Student: What surface does the binder cover on this GNAT family acetyltransferase?

The target is: MRMEIARLYRSRSQEAMDLVWETFLKFEAPEYSEEGILTFHDFIRNERELERLEIFGAEIDGAVVGVLAMRGNHISLFFVEEKIQKQGIGRALWNYFLAQSRTEQITVNASPYAVPVYEKLGFQAVDDEQLTDGIRYTPMTLNR

The starting minibinder is: MFEFILYIFKNSKFIYKILVIIYRRLREEEDSEGSSSSRERRRLLRILDRLLDRYERARRNGGDDEDAYVIYYVLKRIAKRLGVIFKIELLIQ

Structure prediction before any mutation:
């Protein structure tokens, strides 16, 4: 089983968003309001928003199994397929991005499910959990 | 499961039937002011309006499979919240 990590071409953005959506439905959607689910779906289907993202993909056998999408130094999307999560794919995506980046501060708006995951990566909450447009999140930062 | 969602989307009577059932349930109980139940009903009515608008646009554009999936997912979730039970076989006639 061979894993490859690279920045994905724009032509593959929808393939990446399909993984994001499938993973979101399983792990995140139960904590979202109906408005939040529709808002999230609108975001990942919005070509203008996707054009602002730098998308990194982890692939196994040519299939995208993990996605890290950055808007500058802000994590916009970070999703890894469940059945391979213990294989370090999230860490590998993260380290690949860090090798490219020179910034000292990285931010994320973490879903309730994801807060412990970002804490293990060294992020710290900078405010209480928020609710905006039907989406629950905790603003977090990493200072490197 | 994905092919079943596509069948549902192409059968416009099914989506409209679900929408009508939920709309009627919510509108018949909308006469209370200031209660959390009343605010929740109004919120759900607005969501149904968004779903209907999505559905009509998707039908005009030749049917987007992703829109069909999200519309059905949200409708099913609302029905569950309201205790509304529907049998798919009875709706697809």
């Amino acid at each position: 089983m061979r894993m490859e990590i690279a920045r994905l071409y724009r032509s593959r953005s929808q393939e990446a968003m399909d993984l994001v959506w499938e993973t979101f439905l399983k792990f995140e959607a139960p904590e979202y309001s109906e408005e939040g689910i529709l808002t999230f779906h609108d975001f990942i289907r919005n070509e203008r928003e996707l054009e602002r993202l730098e998308i990194f993909g982890a692939e196994i056998d040519g299939a995208v199994v993990g996605v890290l999408a950055m808007r500058g130094n802000h994590i916009s999307l970070f999703f890894v397929e469940e059945k391979i999560q213990k294989q370090g794919i999230g860490r590998a995506l993260w380290n690949y991005f860090l090798a490219q980046s020179r910034t000292e501060q990285i931010t994320v708006n973490a879903s309730p499910y994801a807060v412990p995951v970002y804490e293990k990566l060294g992020f710290q909450a900078v405010d209480d959990e928020q609710l905006t447009d039907g989406i629950r999140y905790t603003p977090m930062t990493l200072n490197r | 499961m994905f092919e079943f969602i596509l069948y549902i989307f192409k059968n416009s009577k099914f989506i409209y039937k679900i929408l009508v059932i939920i709309y009627r349930r919510l509108r018949e109980e909308e006469d209370s002011e200031g209660s959390s139940s009343s605010r929740e009903r109004r919120r759900l009515l607005r969501i149904l309006d968004r779903l209907l608008d999505r559905y009509e646009r998707a039908r005009r554009n030749g049917g987007d499979d992703e829109d069909a999936y999200v519309i059905y997912y949200v409708l099913k979730r609302i029905a569950k919240r309201l205790g509304v039970i529907f049998k798919i076989e009875l709706l697809i006639q």

Tutor: A mostly helical patch, where the target's hydrophobic W21, L25, I37 and L38 lie among acidic E34, E35 and D42, along with H41 and R45. The binder meets it with helices 3 and 4. Every structure and shift in binding here is computed, not measured.

Student: What does R77->K/I78->T do in the binder's helix 4?

Tutor: It is predicted to diminish binding. Lysine still hydrogen-bonds to the target backbone but loses arginine's salt bridge to target E34. Threonine replaces packing against E34 with a backbone hydrogen bond. Either change could be responsible.

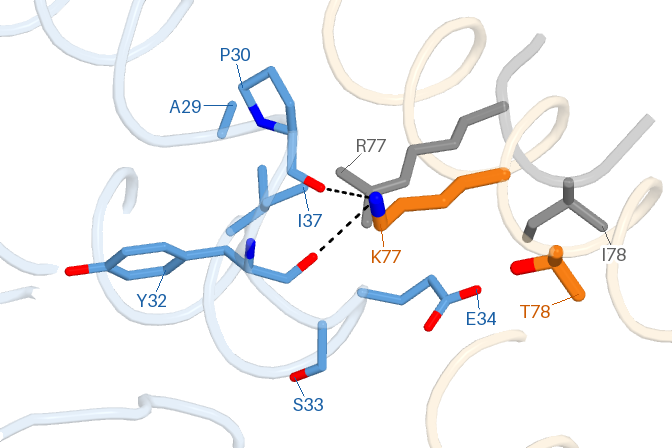
R77->K/I78->T near target Y32 and E34, with old side chains gray, new ones orange and target residues blue. Dashes in these pictures mark polar contacts in a single prediction; a bond that most other predictions lack is treated as absent in the text.

Student: And L44->R/R54->M/E66->Y?

Tutor: Predicted binding is about the same, so the starting design stays. Methionine trades polar bonds to target L38, H41 and D42 for packing against L38. Tyrosine loses hydrogen bonds to target W21 and H41 but still rests against R45. Position 44 makes no lasting contact.

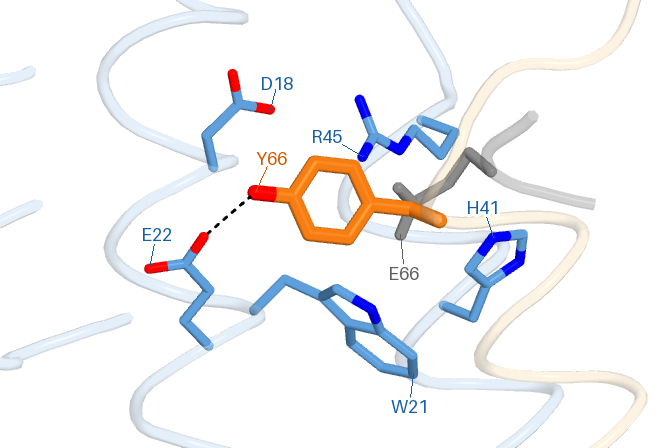
E66->Y beside target W21, H41 and R45.

Student: What about Y73->M/R77->H?

Tutor: It is far less likely to bind, by the model, which cannot place it reliably. Y73 lay against target L25 and I37, while R77 bonded to E34 and nearby backbone. The replacements may lack the necessary shape and reach.

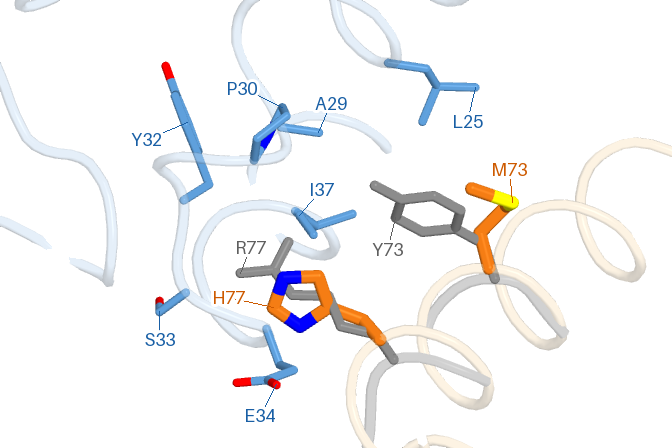
Y73->M/R77->H near target L25, E34 and I37.

Student: How does I18->V/I47->V/R77->K fare?

Tutor: It is predicted to bind more tightly and becomes the best design so far. V47 keeps helix 3 against target E34 and E35, K77 hydrogen-bonds to the backbone of target P30 and Y32, and binder V74 gains contact with I37. Position 18 is outside the interface. Lysine thus seems acceptable, casting suspicion on the earlier I78->T.

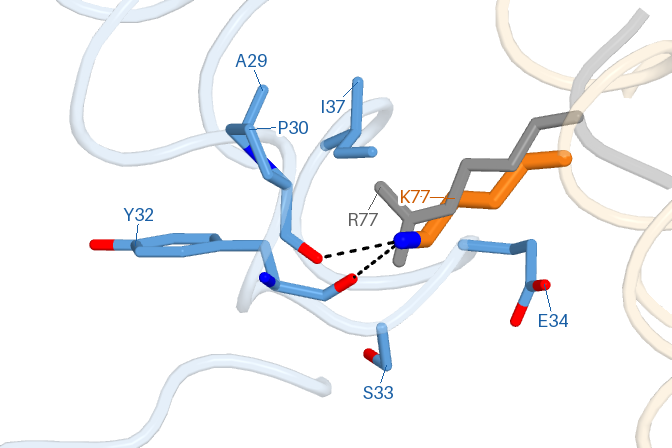
R77->K beside target P30, Y32 and E34.

Student: Building on that, Y16->G/Y69->F?

Tutor: This is predicted to boost binding, and both changes carry forward. Phenylalanine lies against target L25 as tyrosine did, suggesting the hydroxyl is dispensable. Position 16, in helix 2, has no stable target contact, and binder V74 loses I37, so the contacts leave the gain unexplained.

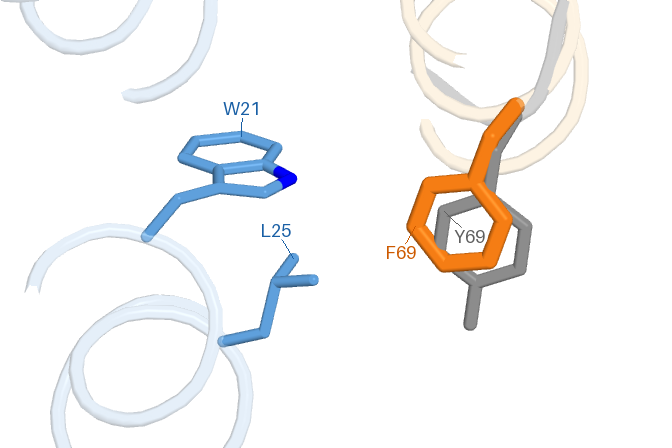
Y69->F beside target W21 and L25.

Student: What happens with L44->Q/R50->K/I78->L?

Tutor: It is predicted to bind more weakly. Position 50 switches its salt bridge from target D42 to E35, while binder R43 loses its bridges to E34 and E35, perhaps through competition. L78 still touches target E34, while Q44 loses a marginal contact there.

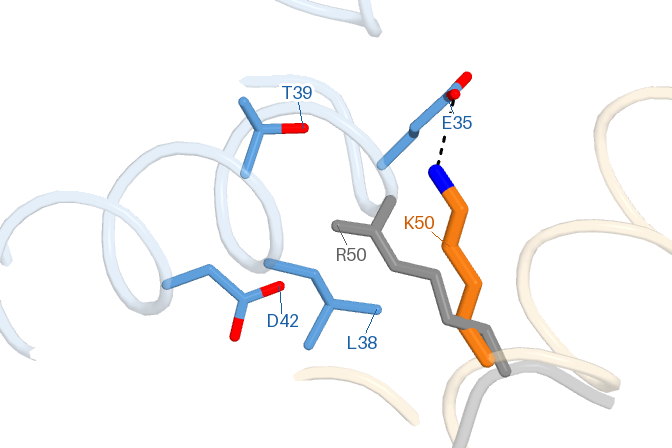
R50->K among target E35, L38 and D42.

Student: And S35->E/D67->E?

Tutor: This is more likely to bind, by the model, and becomes the best design so far. Binder position 35 has no lasting target contact. Position 67 grazed target H41 and R45 and now grazes only H41. Binder R54 gains packing against L38, while binder D64 loses a bridge to R45. None of this clearly explains the improvement.

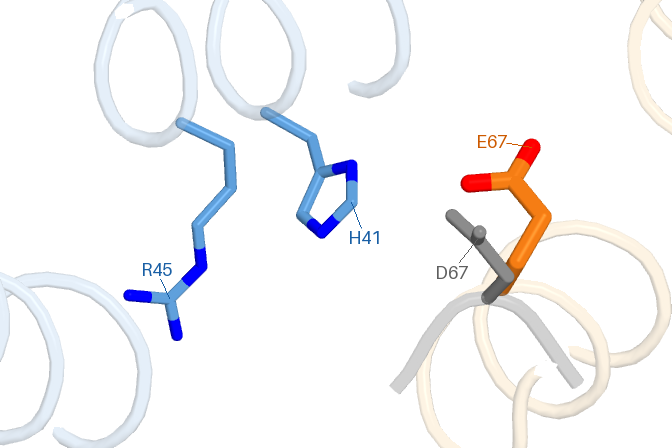
D67->E near target H41 and R45.

Student: What comes of R50->Y/E66->Y?

Tutor: It is predicted to diminish binding sharply, with no dependable placement. The changes remove salt bridges to target D42 and R45. Since E66->Y was tolerated in different company, losing R50, or both charges together, may be the problem.

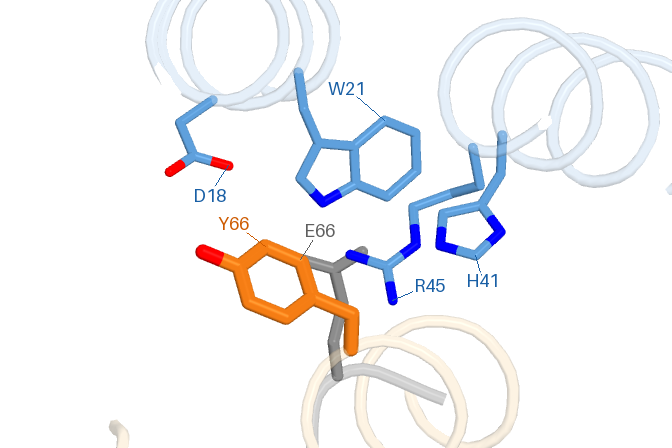
E66->Y with target W21, H41 and R45.

Student: How about R54->G/E67->R/Y73->Q?

Tutor: By the model, it is much less likely to bind, and its position is uncertain. Glycine removes the side chain that engaged target L38, H41 and D42, and may loosen helix 3. Glutamine removes the ring against target A29 and I37, while arginine could repel target R45.

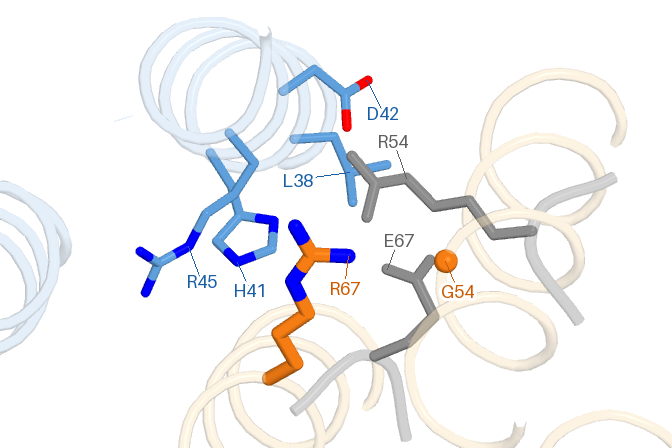
R54->G/E67->R near target H41, D42 and R45.

Student: And G63->D/Y72->R?

Tutor: It is predicted to bind far more weakly. Neither position holds a target contact before or after, so contacts offer no explanation. The loop glycine and helix 4 tyrosine might support the binder's own fold.

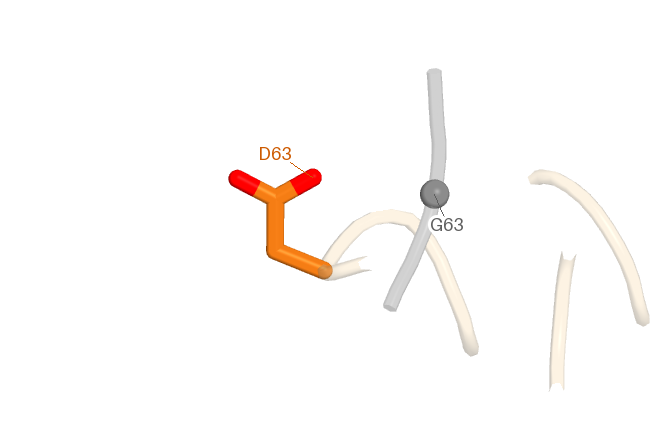
G63->D, with the old binder laid onto the new pose and no target residue close enough to draw.

Student: What does E67->Q/V70->Q/I78->K do?

Tutor: It makes the design far less likely to bind, by the model, and no convincing complex emerges. V70 sat against target W21 and H41, and I78 against E34. Polar replacements may suit that packing poorly, even lysine beside an acid. E67 only brushed the target.

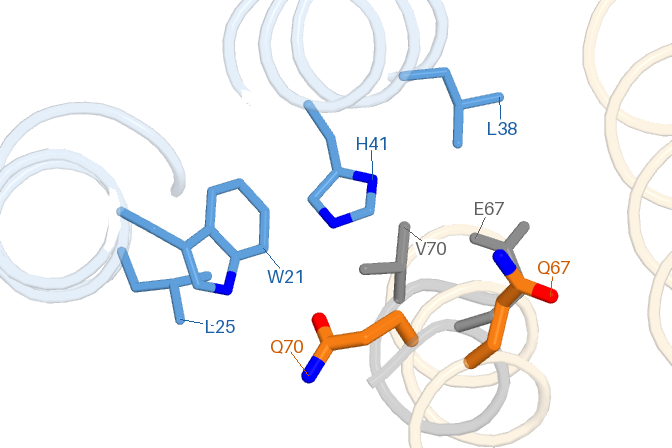
V70->Q/E67->Q overlaid on the earlier pose, near target W21 and H41.

Student: What about K77->Y/R81->L?

Tutor: It is predicted to diminish binding greatly, leaving the docking unresolved. Both positive charges near target E34 disappear, which presumably costs R81's salt bridge and K77's hydrogen bonds to the target backbone.

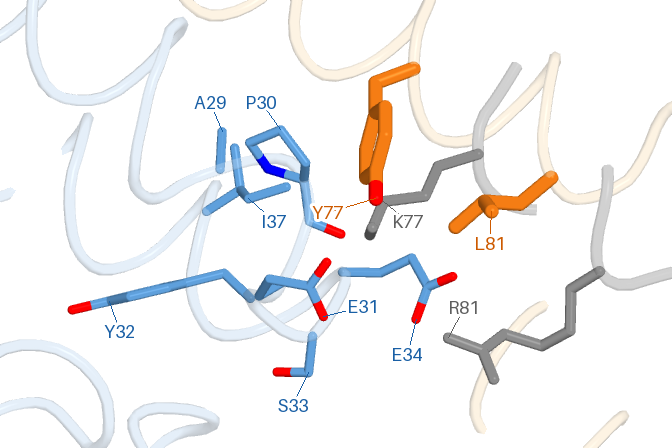
K77->Y/R81->L overlaid on the earlier pose, near target P30, Y32 and E34.

Student: And R54->L/K77->L?

Tutor: This is predicted to bind much more weakly, again without a trustworthy arrangement. Leucine's side chain cannot reproduce R54's bonds to target H41 and D42, or K77's to the backbone of target P30 and Y32.

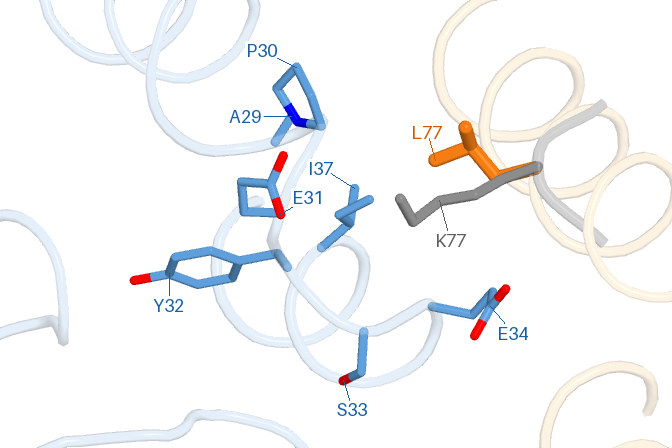
K77->L overlaid on the earlier pose, near target P30, Y32 and I37.

Student: How does L44->H/R81->Y fare?

Tutor: It is less likely to bind, by the model. Histidine skims target E34 as leucine did, but tyrosine gives up R81's salt bridge to it, and binder R43 lets go of target E35. Lost charge pairing is a plausible cause.

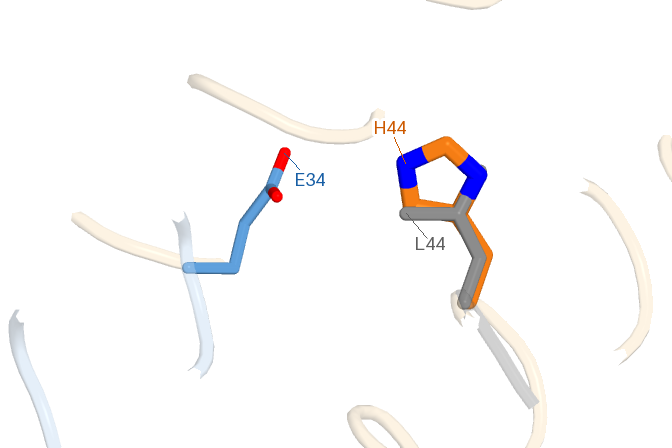
L44->H beside target E34.

Student: What happens with E66->F/Y73->D?

Tutor: It is predicted to bind far more weakly and cannot be placed with confidence. Phenylalanine cannot make glutamate's polar bonds to target H41 and R45, and aspartate puts a charge where a ring covered target A29 and I37.

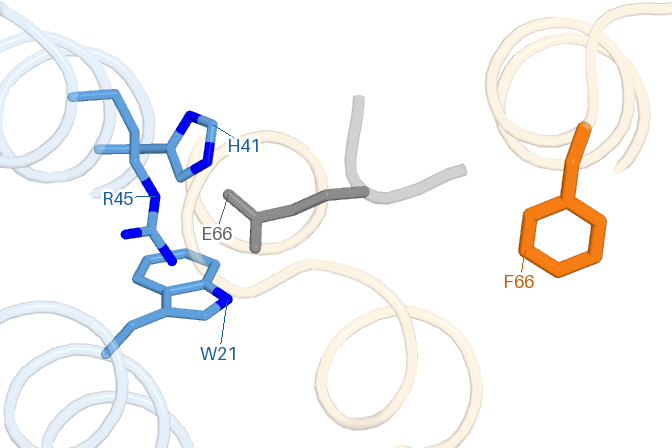
E66->F overlaid on the earlier pose, near target W21, H41 and R45.

Student: And L51->V/E66->D?

Tutor: It is predicted to diminish binding. Aspartate keeps the bonds to target H41 and R45 and adds one to W21, but valine scarcely reaches target L38, which leucine packed against. That points to the shorter side chain at 51, though neither change is tested alone.

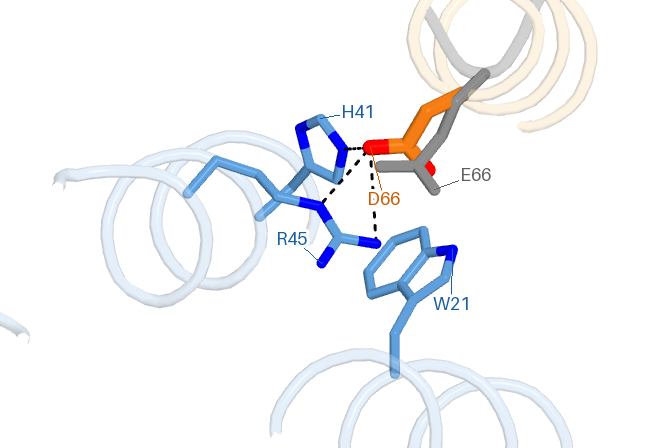
E66->D beside target W21, H41 and R45.

Student: Which design is best overall?

Tutor: The one carrying Y16->G/I18->V/S35->E/I47->V/D67->E/Y69->F/R77->K. It is predicted to bind far more tightly than the start, with a confidently modelled interface.

Its sequence is: MFEFILYIFKNSKFIGKVLVIIYRRLREEEDSEGESSSRERRRLLRVLDRLLDRYERARRNGGDDEEAFVIYYVLKKIAKRLGVIFKIELLIQ

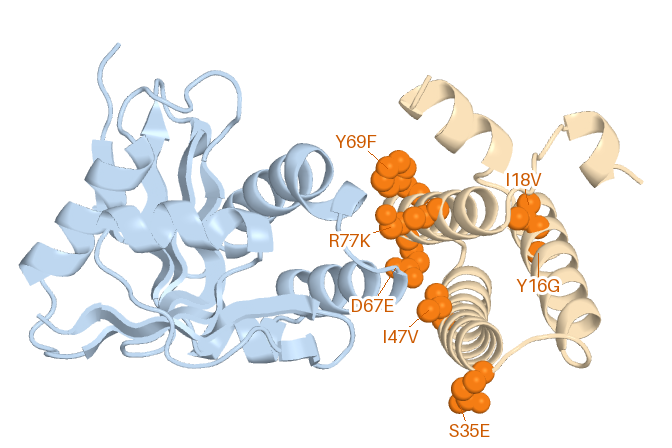
The final complex, with the target pale blue, the binder pale orange and side chains that differ from the start as orange spheres.

Student: So what does this target want from a binder?

Tutor: The predictions favor hydrophobic packing flanked by complementary charges. Binder R43 and R81 pair with target E34, R43 also with E35, and binder R50 and R54 with D42. Binder position 77 suits lysine or arginine, which reach the target backbone around Y32. Binder E66 complements target H41 and R45, although one design tolerates replacing both it and R54.

For packing, they favor aromatic rings at binder positions 69 and 73, over target L25, A29 and I37, leucine at 51 against target L38, and aliphatic side chains at 47, 70, 74 and 78. Because the changes come in groups, these preferences are inferences. They argue against making the packing positions polar, stripping the positive charges facing target E34, or assuming that residues outside the interface are free to change.